Student: The target is the sulfurtransferase complex subunit TusD from Thalassolituus.

Target sequence: MATYTLLLTHSPFNDSRHQLAQRFVEALPEGNSIRQVFLYSEAVMVANGSQQPPQGQESTIDRWLQLAGQFNFSLHACIANSLRRGITNSSEQARYGLPAATIDERISLVGLGDIAEAYINGDKVLQF

Starting minibinder sequence: MNFSELSEKEQIKIVLKIIAALYKIAKKNPKEEFKDVKETLKKKGASKKPLQMLDDFEEEQKRN

Predicted starting complex, target first:
């Protein structure tokens, strides 16, 4: 029985890594758990709450949010990578005087300390 | 067992895993990214040597 941290580093656009990670979540046998899905680098684009997919297409963020609720894990995005890409919460918006907060509020901006903590806790850290 | 209760040797093994992960995913880590990792290790009670290892790795990345 293991606790997992999933580390996503690839863009959600024109890339199948998020779908692969989502299938891993769906296939995870009972008795195992996921602590967090951590979005880093280009993967932080999942957290942009101002996205509109083409009609008839499931968005990557909607699927991650569904799985997070179903399997009771947290969705985290790297704060530095997010800020560089215009993905901000109200706190960072106010701090830097930005025109808008753009993050989906169900996703938390965090630092790489959460990855360090995953290793400290003995999580299996998988990169997609 | 709490991280602070581990021997310094065991703490060093975990920090090496963290460093390997940072190298793999960040290639070149800005100072702020390392700051949060360092603060987490301090909060968990890391002794001086594991913290110095992280500092040494950070400084080497800046020179490259």
């Amino acid at each position: 029985m293991a606790t997992y941290t999933l580390l996503l580093t690839h863009s959600p656009f024109n890339d199948s890594r998020h779908q692969l990670a989502q299938r891993f979540v769906e296939a995870l046998p009972e008795g195992n758990s996921i602590r967090q899905v951590f979005l880093y680098s280009e993967a932080v684009m999942v957290a942009n709450g101002s996205q509109q997919p083409p009609q008839g297409q499931e968005s990557t963020i909607d699927r991650w949010l569904q799985l997070a609720g179903q399997f009771n894990f947290s969705l985290h995005a790297c704060i530095a990578n997010s800020l560089r890409r215009g993905i901000t919460n109200s706190s960072e918006q106010a701090r830097y005087g930005l025109p808008a907060a753009t993050i989906d509020e169900r996703i938390s901006l965090v630092g790489l300390g959460d990855i360090a903590e995953a290793y400290i806790n003995g999580d299996k850290v998988l990169q997609f | 067992m709490n991280f602070s209760e581990l021997s310094e040797k065991e703490q060093i093994k975990i920090v090496l895993k963290i460093i390997a992960a940072l190298y793999k995913i960040a290639k070149k880590n800005p100072k702020e990214e390392f700051k949060d990792v360092k603060e987490t290790l301090k909060k968990k009670g890391a002794s001086k040597k594991p913290l110095q290892m992280l500092d040494d790795f950070e400084e080497e990345q800046k020179r490259n």

All structures and binding effects discussed here are computed predictions, not measurements.

In which direction does the first trial, K44H, push predicted binding?

Tutor: Nowhere much, so the starting design remains our baseline, the best so far. The binder's Lys44, in helix 2, forms a salt bridge with target Glu117 and rests against Ile120. Histidine touches both and hydrogen-bonds to Glu117, which may compensate for the lost salt bridge.

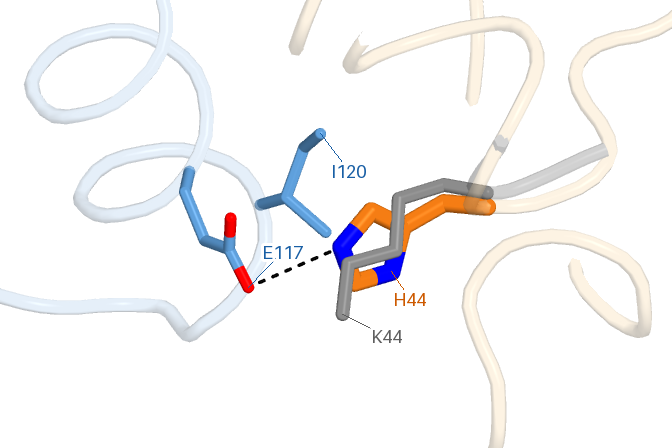
K44H beside target Glu117 and Ile120, with the old side chain gray, the new one orange and target residues blue. In every panel, a dashed line is a polar contact in that particular model; the text counts only contacts that most of the models share.

Student: Is K44L predicted to be affinity-enhancing, affinity-reducing or neutral?

Tutor: Affinity-reducing, so it is dropped. Leucine still meets target Ile120 but offers Glu117 no polar partner, a likely reason for the decline. Binder Ile14 and Lys17 also lose contact with target Tyr119.

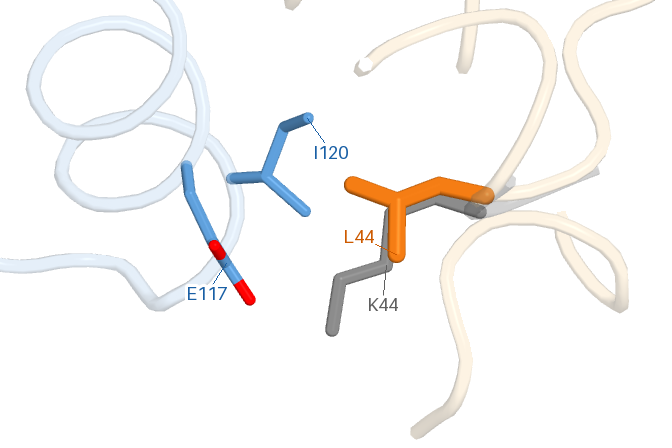
K44L with target Glu117 and Ile120.

Student: Would V37A be expected to bind less well than the baseline?

Tutor: Yes, far less well. Val37, in binder helix 2, lies against target Leu112, and with alanine no reliable bound arrangement emerges. The smaller side chain probably leaves that hydrophobic spot poorly covered.

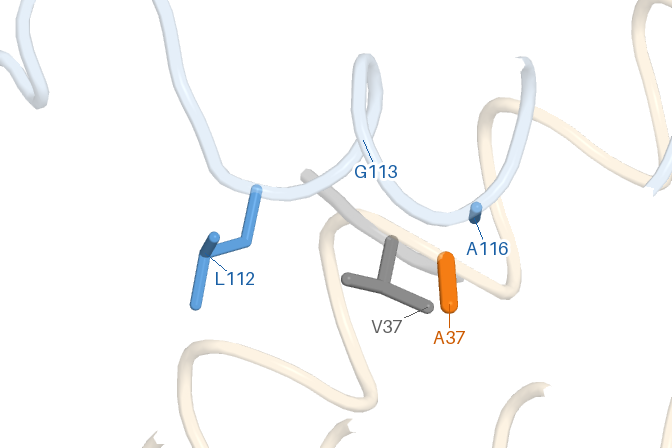
V37A with target Leu112, Gly113 and Ala116.

Student: Would I14Y+K24W+E33Q+V37L be a gain or a loss?

Tutor: A large predicted loss. In binder helix 1, Ile14 contacts target Tyr119 and Ile120, while Lys24 grazes Gln127. In helix 2, Glu33 hydrogen-bonds to target Tyr40 and joins Val37 against target Leu112. The variant cannot be placed with confidence. Added bulk may crowd the interface, but no single substitution can be blamed.

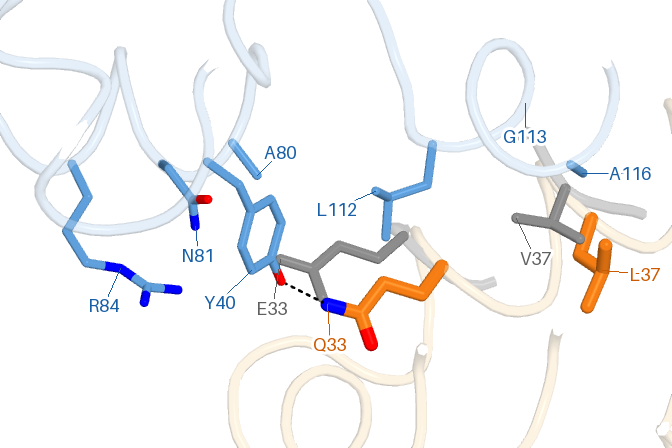
E33Q+V37L with target residues including Tyr40, Leu112 and Ala116.

Student: I'm thinking about I18Y+E33K+D36S+V37M. Worth it?

Tutor: Not for binding; little change is expected, and the baseline stays. Originally, binder Ile18 touches target Ala116 and Tyr119, binder Asp36 bonds to the backbone of target Gly113, and positions 33 and 37 cover target Leu112. The variant sits differently, with none of the new residues in steady contact. The contacts don't explain the similar result.

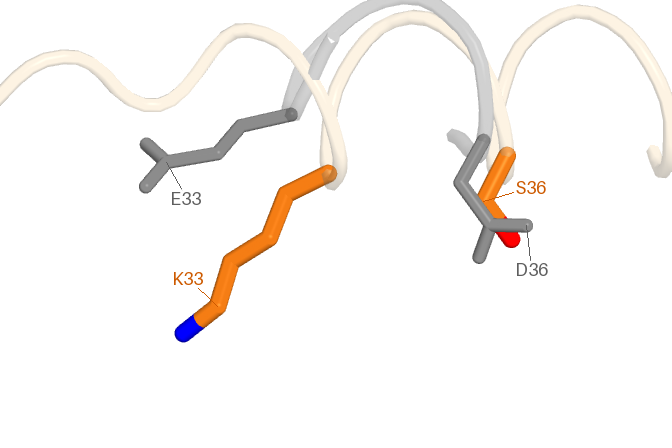
E33K+D36S, with the old binder laid onto the new pose.

Student: In the model, does E33D tighten or loosen the complex?

Tutor: It tightens it greatly and becomes the baseline. Aspartate keeps the charge but is one carbon shorter, giving up the hydrogen bond to target Tyr40 and only brushing Leu112. Binder Asn29 and Glu32 now bond to Tyr40 instead, and binder Lys28 reaches target Thr9, though helix 1 loses some hydrophobic contact. The benefit seems to come from how the neighbors settle.

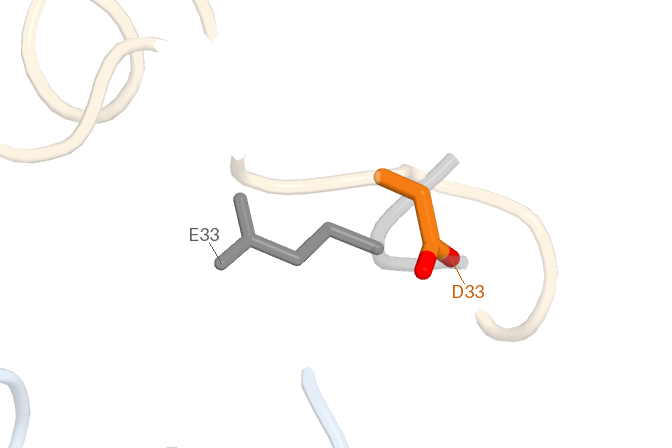
E33D, with the old binder overlaid on the new pose.

Student: Which way does K24R move predicted binding?

Tutor: Upward, and it is carried forward. Where the binder's lysine only skims target Gln127, arginine hydrogen-bonds to it, plausibly because its long, forked side chain reaches that strand more easily. Binder Ile25 also regains target Leu7, although the recent contacts from binder Lys28 and Asn29 fade.

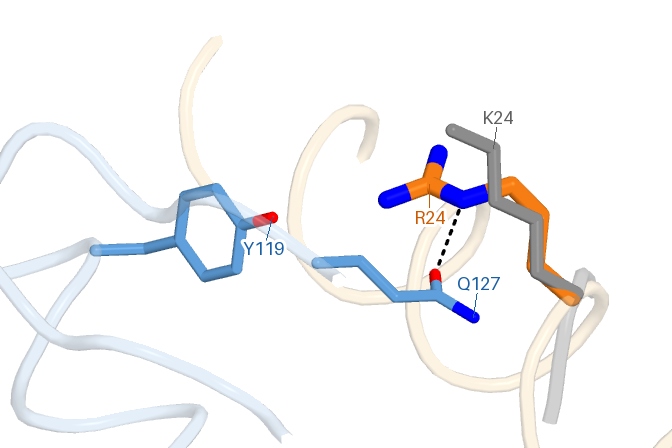
K24R with target Tyr119 and Gln127.

Student: How would you classify A21R+A26P+D36S+L41K?

Tutor: As strongly affinity-reducing in the prediction. Binder Ala21 lies against target Tyr119 and binder Asp36 against Gly111 and Gly113, while binder Ala26 and Leu41 lightly touch target Tyr40 and Ile120, respectively. The variant has no dependable pose. New charges near hydrophobic surface, or proline constraining the loop, could be responsible.

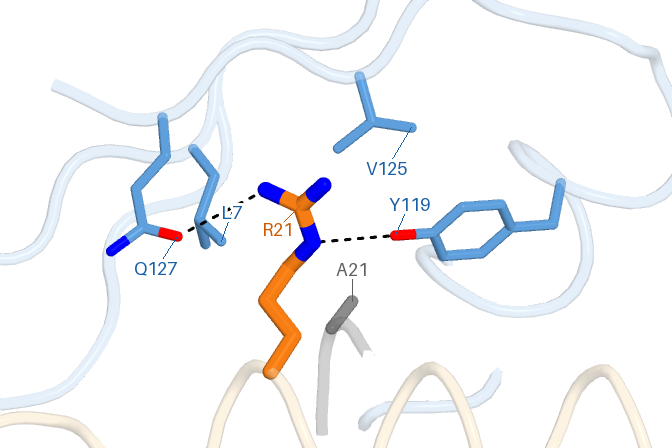
A21R with target Leu7, Tyr119, Val125 and Gln127.

Student: Would A21M+L22M+K31D+D36S bind less well than the baseline?

Tutor: No, it is predicted to bind better, and all four are kept. Binder Ala21 touches only target Tyr119, whereas methionine also reaches Leu7, Leu112 and Ile115, apparently filling a hydrophobic recess. Binder Ser36 hydrogen-bonds to the target backbone at both Leu112 and Gly113. Position 22 stays on Leu112, position 31 remains out of contact, and binder Asp33 replaces Glu32 in bonding to target Tyr40. Met21 is an appealing explanation, but its share isn't isolated.

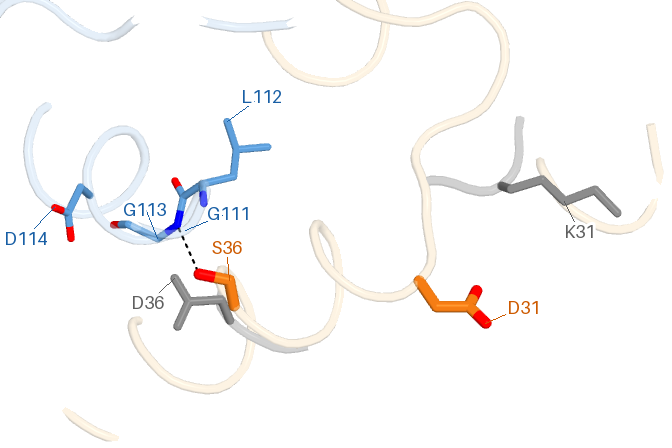
D36S+K31D with target Gly111, Leu112, Gly113 and Asp114.

Student: Is N29L a gain or a loss for predicted binding?

Tutor: Neither, so Asn29 stays. Leucine in this binder loop turns a glancing contact with target Tyr40 into fuller packing, but binder Met21 loses target Leu112. The two effects may cancel.

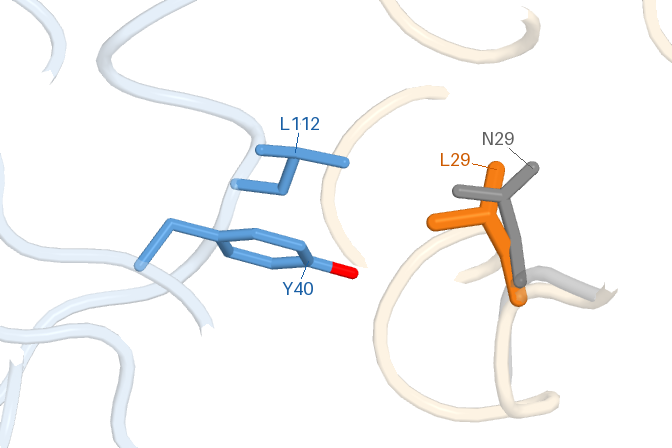
N29L with target Tyr40 and Leu112.

Student: Is D55E worth making?

Tutor: Probably not; binding is predicted to fall sharply. Position 55, in binder helix 3, makes no lasting target contact with either side chain. Elsewhere, binder Met21 loses target Leu7 and both Met21 and Met22 leave target Leu112, while binder Glu32 and Phe34 gain contacts. That suggests an indirect shift, though why it happens is unclear.

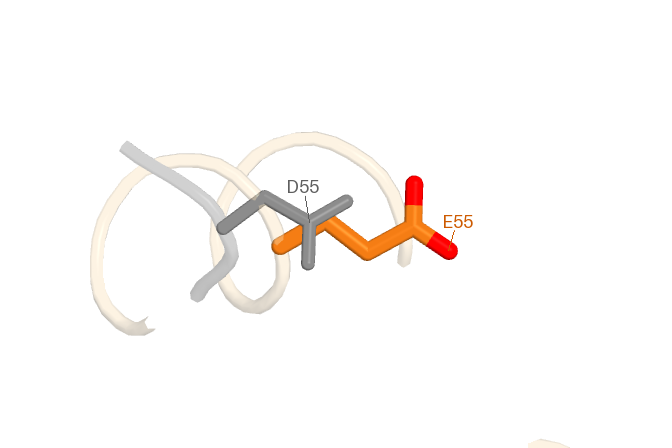
Close-up of D55E on the binder.

Student: Does K44Y tighten or loosen the modelled complex?

Tutor: It loosens it. Tyrosine touches target Glu117 and Ile120, trading the salt bridge for a hydrogen bond. Histidine makes that trade harmlessly in the starting design, so charge alone is an unlikely explanation. The larger ring may nudge the binder, whose Met21 and Ile25 both lose target Leu112.

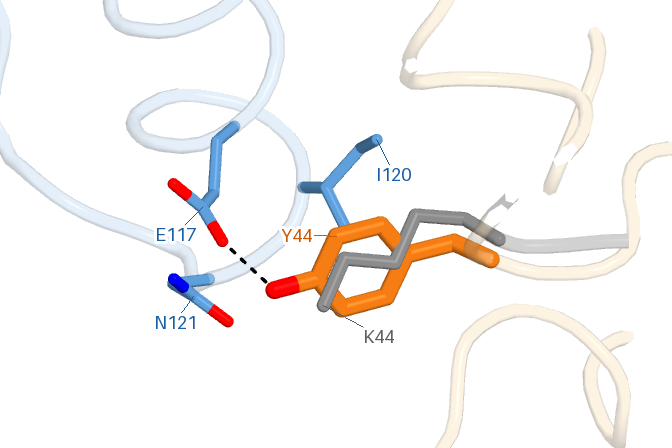
K44Y with target Glu117, Ile120 and Asn121.

Student: Where does S36T push binding?

Tutor: It is predicted to stay about level, and Ser36 is retained. Threonine likewise rests on target Gly111 and bonds to the backbone of Leu112 and Gly113, so either small hydroxyl side chain seems to suit. Binder Pro30 gains target Ala80 without evident benefit.

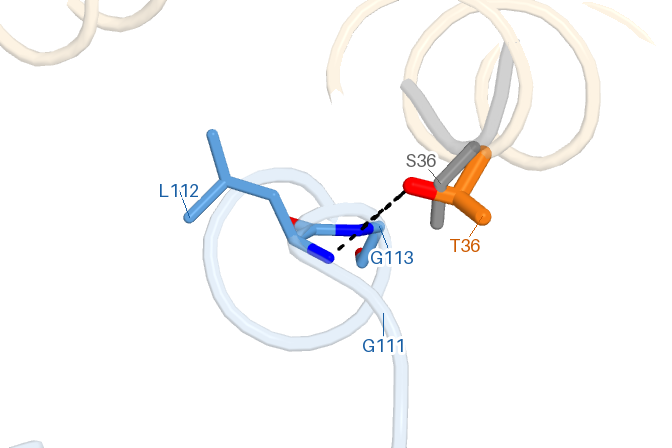
S36T with target Gly111, Leu112 and Gly113.

Student: Does F3Y enhance affinity, reduce it or count as neutral?

Tutor: It is neutral in the model and isn't adopted. Either ring in this binder loop leans on target Ile120, and the extra hydroxyl finds no target partner.

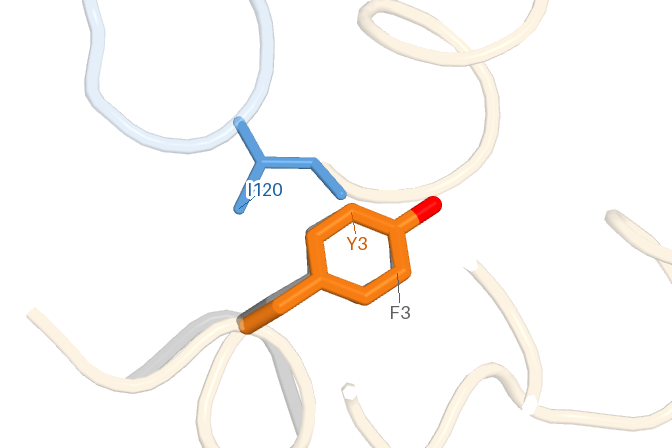
F3Y with target Ile120.

Student: Would M21F+E32D+V37I+K44H bind more weakly than the baseline?

Tutor: Yes, much more weakly, by prediction. Binder Phe21 and Ile37 keep their predecessors' hydrophobic partners, and His44 hydrogen-bonds to target Glu117 in place of the salt bridge. Binder Asp32 leaves target Ala80 for Tyr40, Asn81 and Leu112. Meanwhile, binder Met22, Ile25 and Asp33 lose their links to target Leu112, Thr9 and Tyr40, the last a hydrogen bond. Stiffer or bulkier side chains may distort the fit, but the cause isn't isolated.

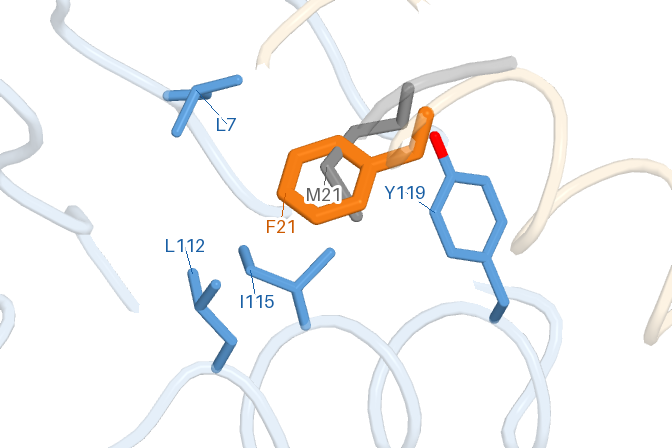
M21F with target Leu7, Leu112, Ile115 and Tyr119.

Student: Gain or loss for I18L+R24M+E32I+V37I?

Tutor: A large loss in computed binding. Binder Leu18 keeps target Ala116 and Tyr119, but Met24 cannot reproduce arginine's bond to target Gln127. Binder Ile32 gives up target Ala80, binder Ile37 loses Ala116, and binder Met21 and Met22 come away from target Leu112. These polar and hydrophobic losses probably add up.

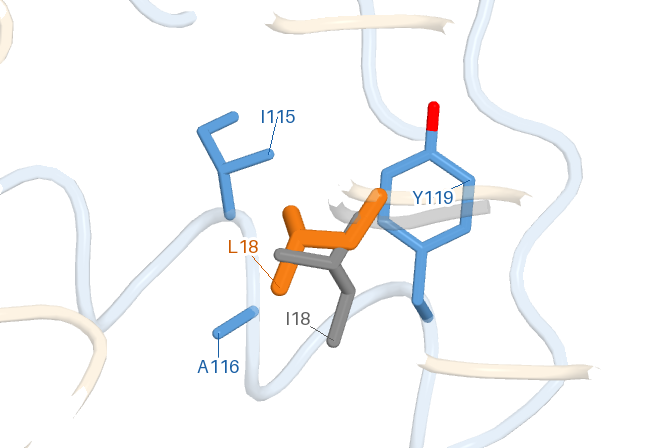
I18L with target Ile115, Ala116 and Tyr119.

Student: What about I18Y+E32L+S36Y+T40H? Worth it?

Tutor: Probably not; a steep drop in binding is predicted. In the baseline, binder Ser36 and Thr40 bond to the target backbone around Gly113, while binder Ile18 meets target Ala116 and Tyr119, and Glu32 meets target Ala80. The variant adopts another pose in which none of the four positions holds a contact. Large rings may not fit where helix 2 approaches the backbone so closely.

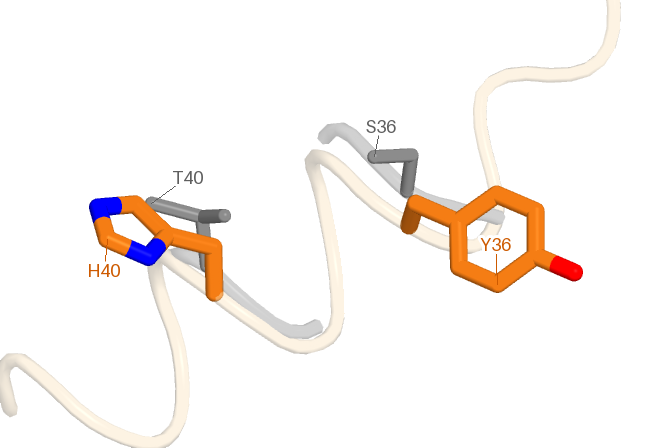
T40H+S36Y, with the old binder superimposed on the new pose.

Student: Which design comes out best overall?

Tutor: The one carrying A21M+L22M+K24R+K31D+E33D+D36S. It is predicted to bind far better than the start, with a confidently modelled interface.

Final sequence: MNFSELSEKEQIKIVLKIIAMMYRIAKKNPDEDFKSVKETLKKKGASKKPLQMLDDFEEEQKRN

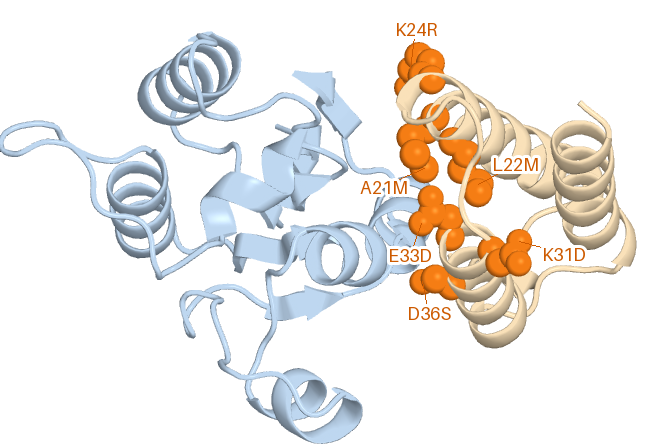
The final complex, with the target pale blue, the binder pale orange and side chains that differ from the start as orange spheres.

Student: So what does this target want from a binder?

Tutor: The predictions favor hydrophobic cover over target Leu7, Leu112, Ile115, Ala116, Tyr119 and Ile120. The binder supplies it with Ile14, Ile18, Met21, Met22 and Ile25 in helix 1, Val37 in helix 2, and an aromatic ring at position 3.

Around that core, they favor polar binder residues of suitable length: arginine at 24 for target Gln127, aspartate rather than glutamate at 33 near Tyr40, small hydroxyl side chains at 36 and 40 for the backbone around Gly113, and lysine at 44 for Glu117, with histidine tolerated in the starting design.

They argue against alanine at 37, leucine or tyrosine at 44, and glutamate at 55, even though that position lies off the interface. Combinations that put large rings or new charges into the close-fitting surface mostly fare badly too, although the blame there cannot be assigned to one substitution.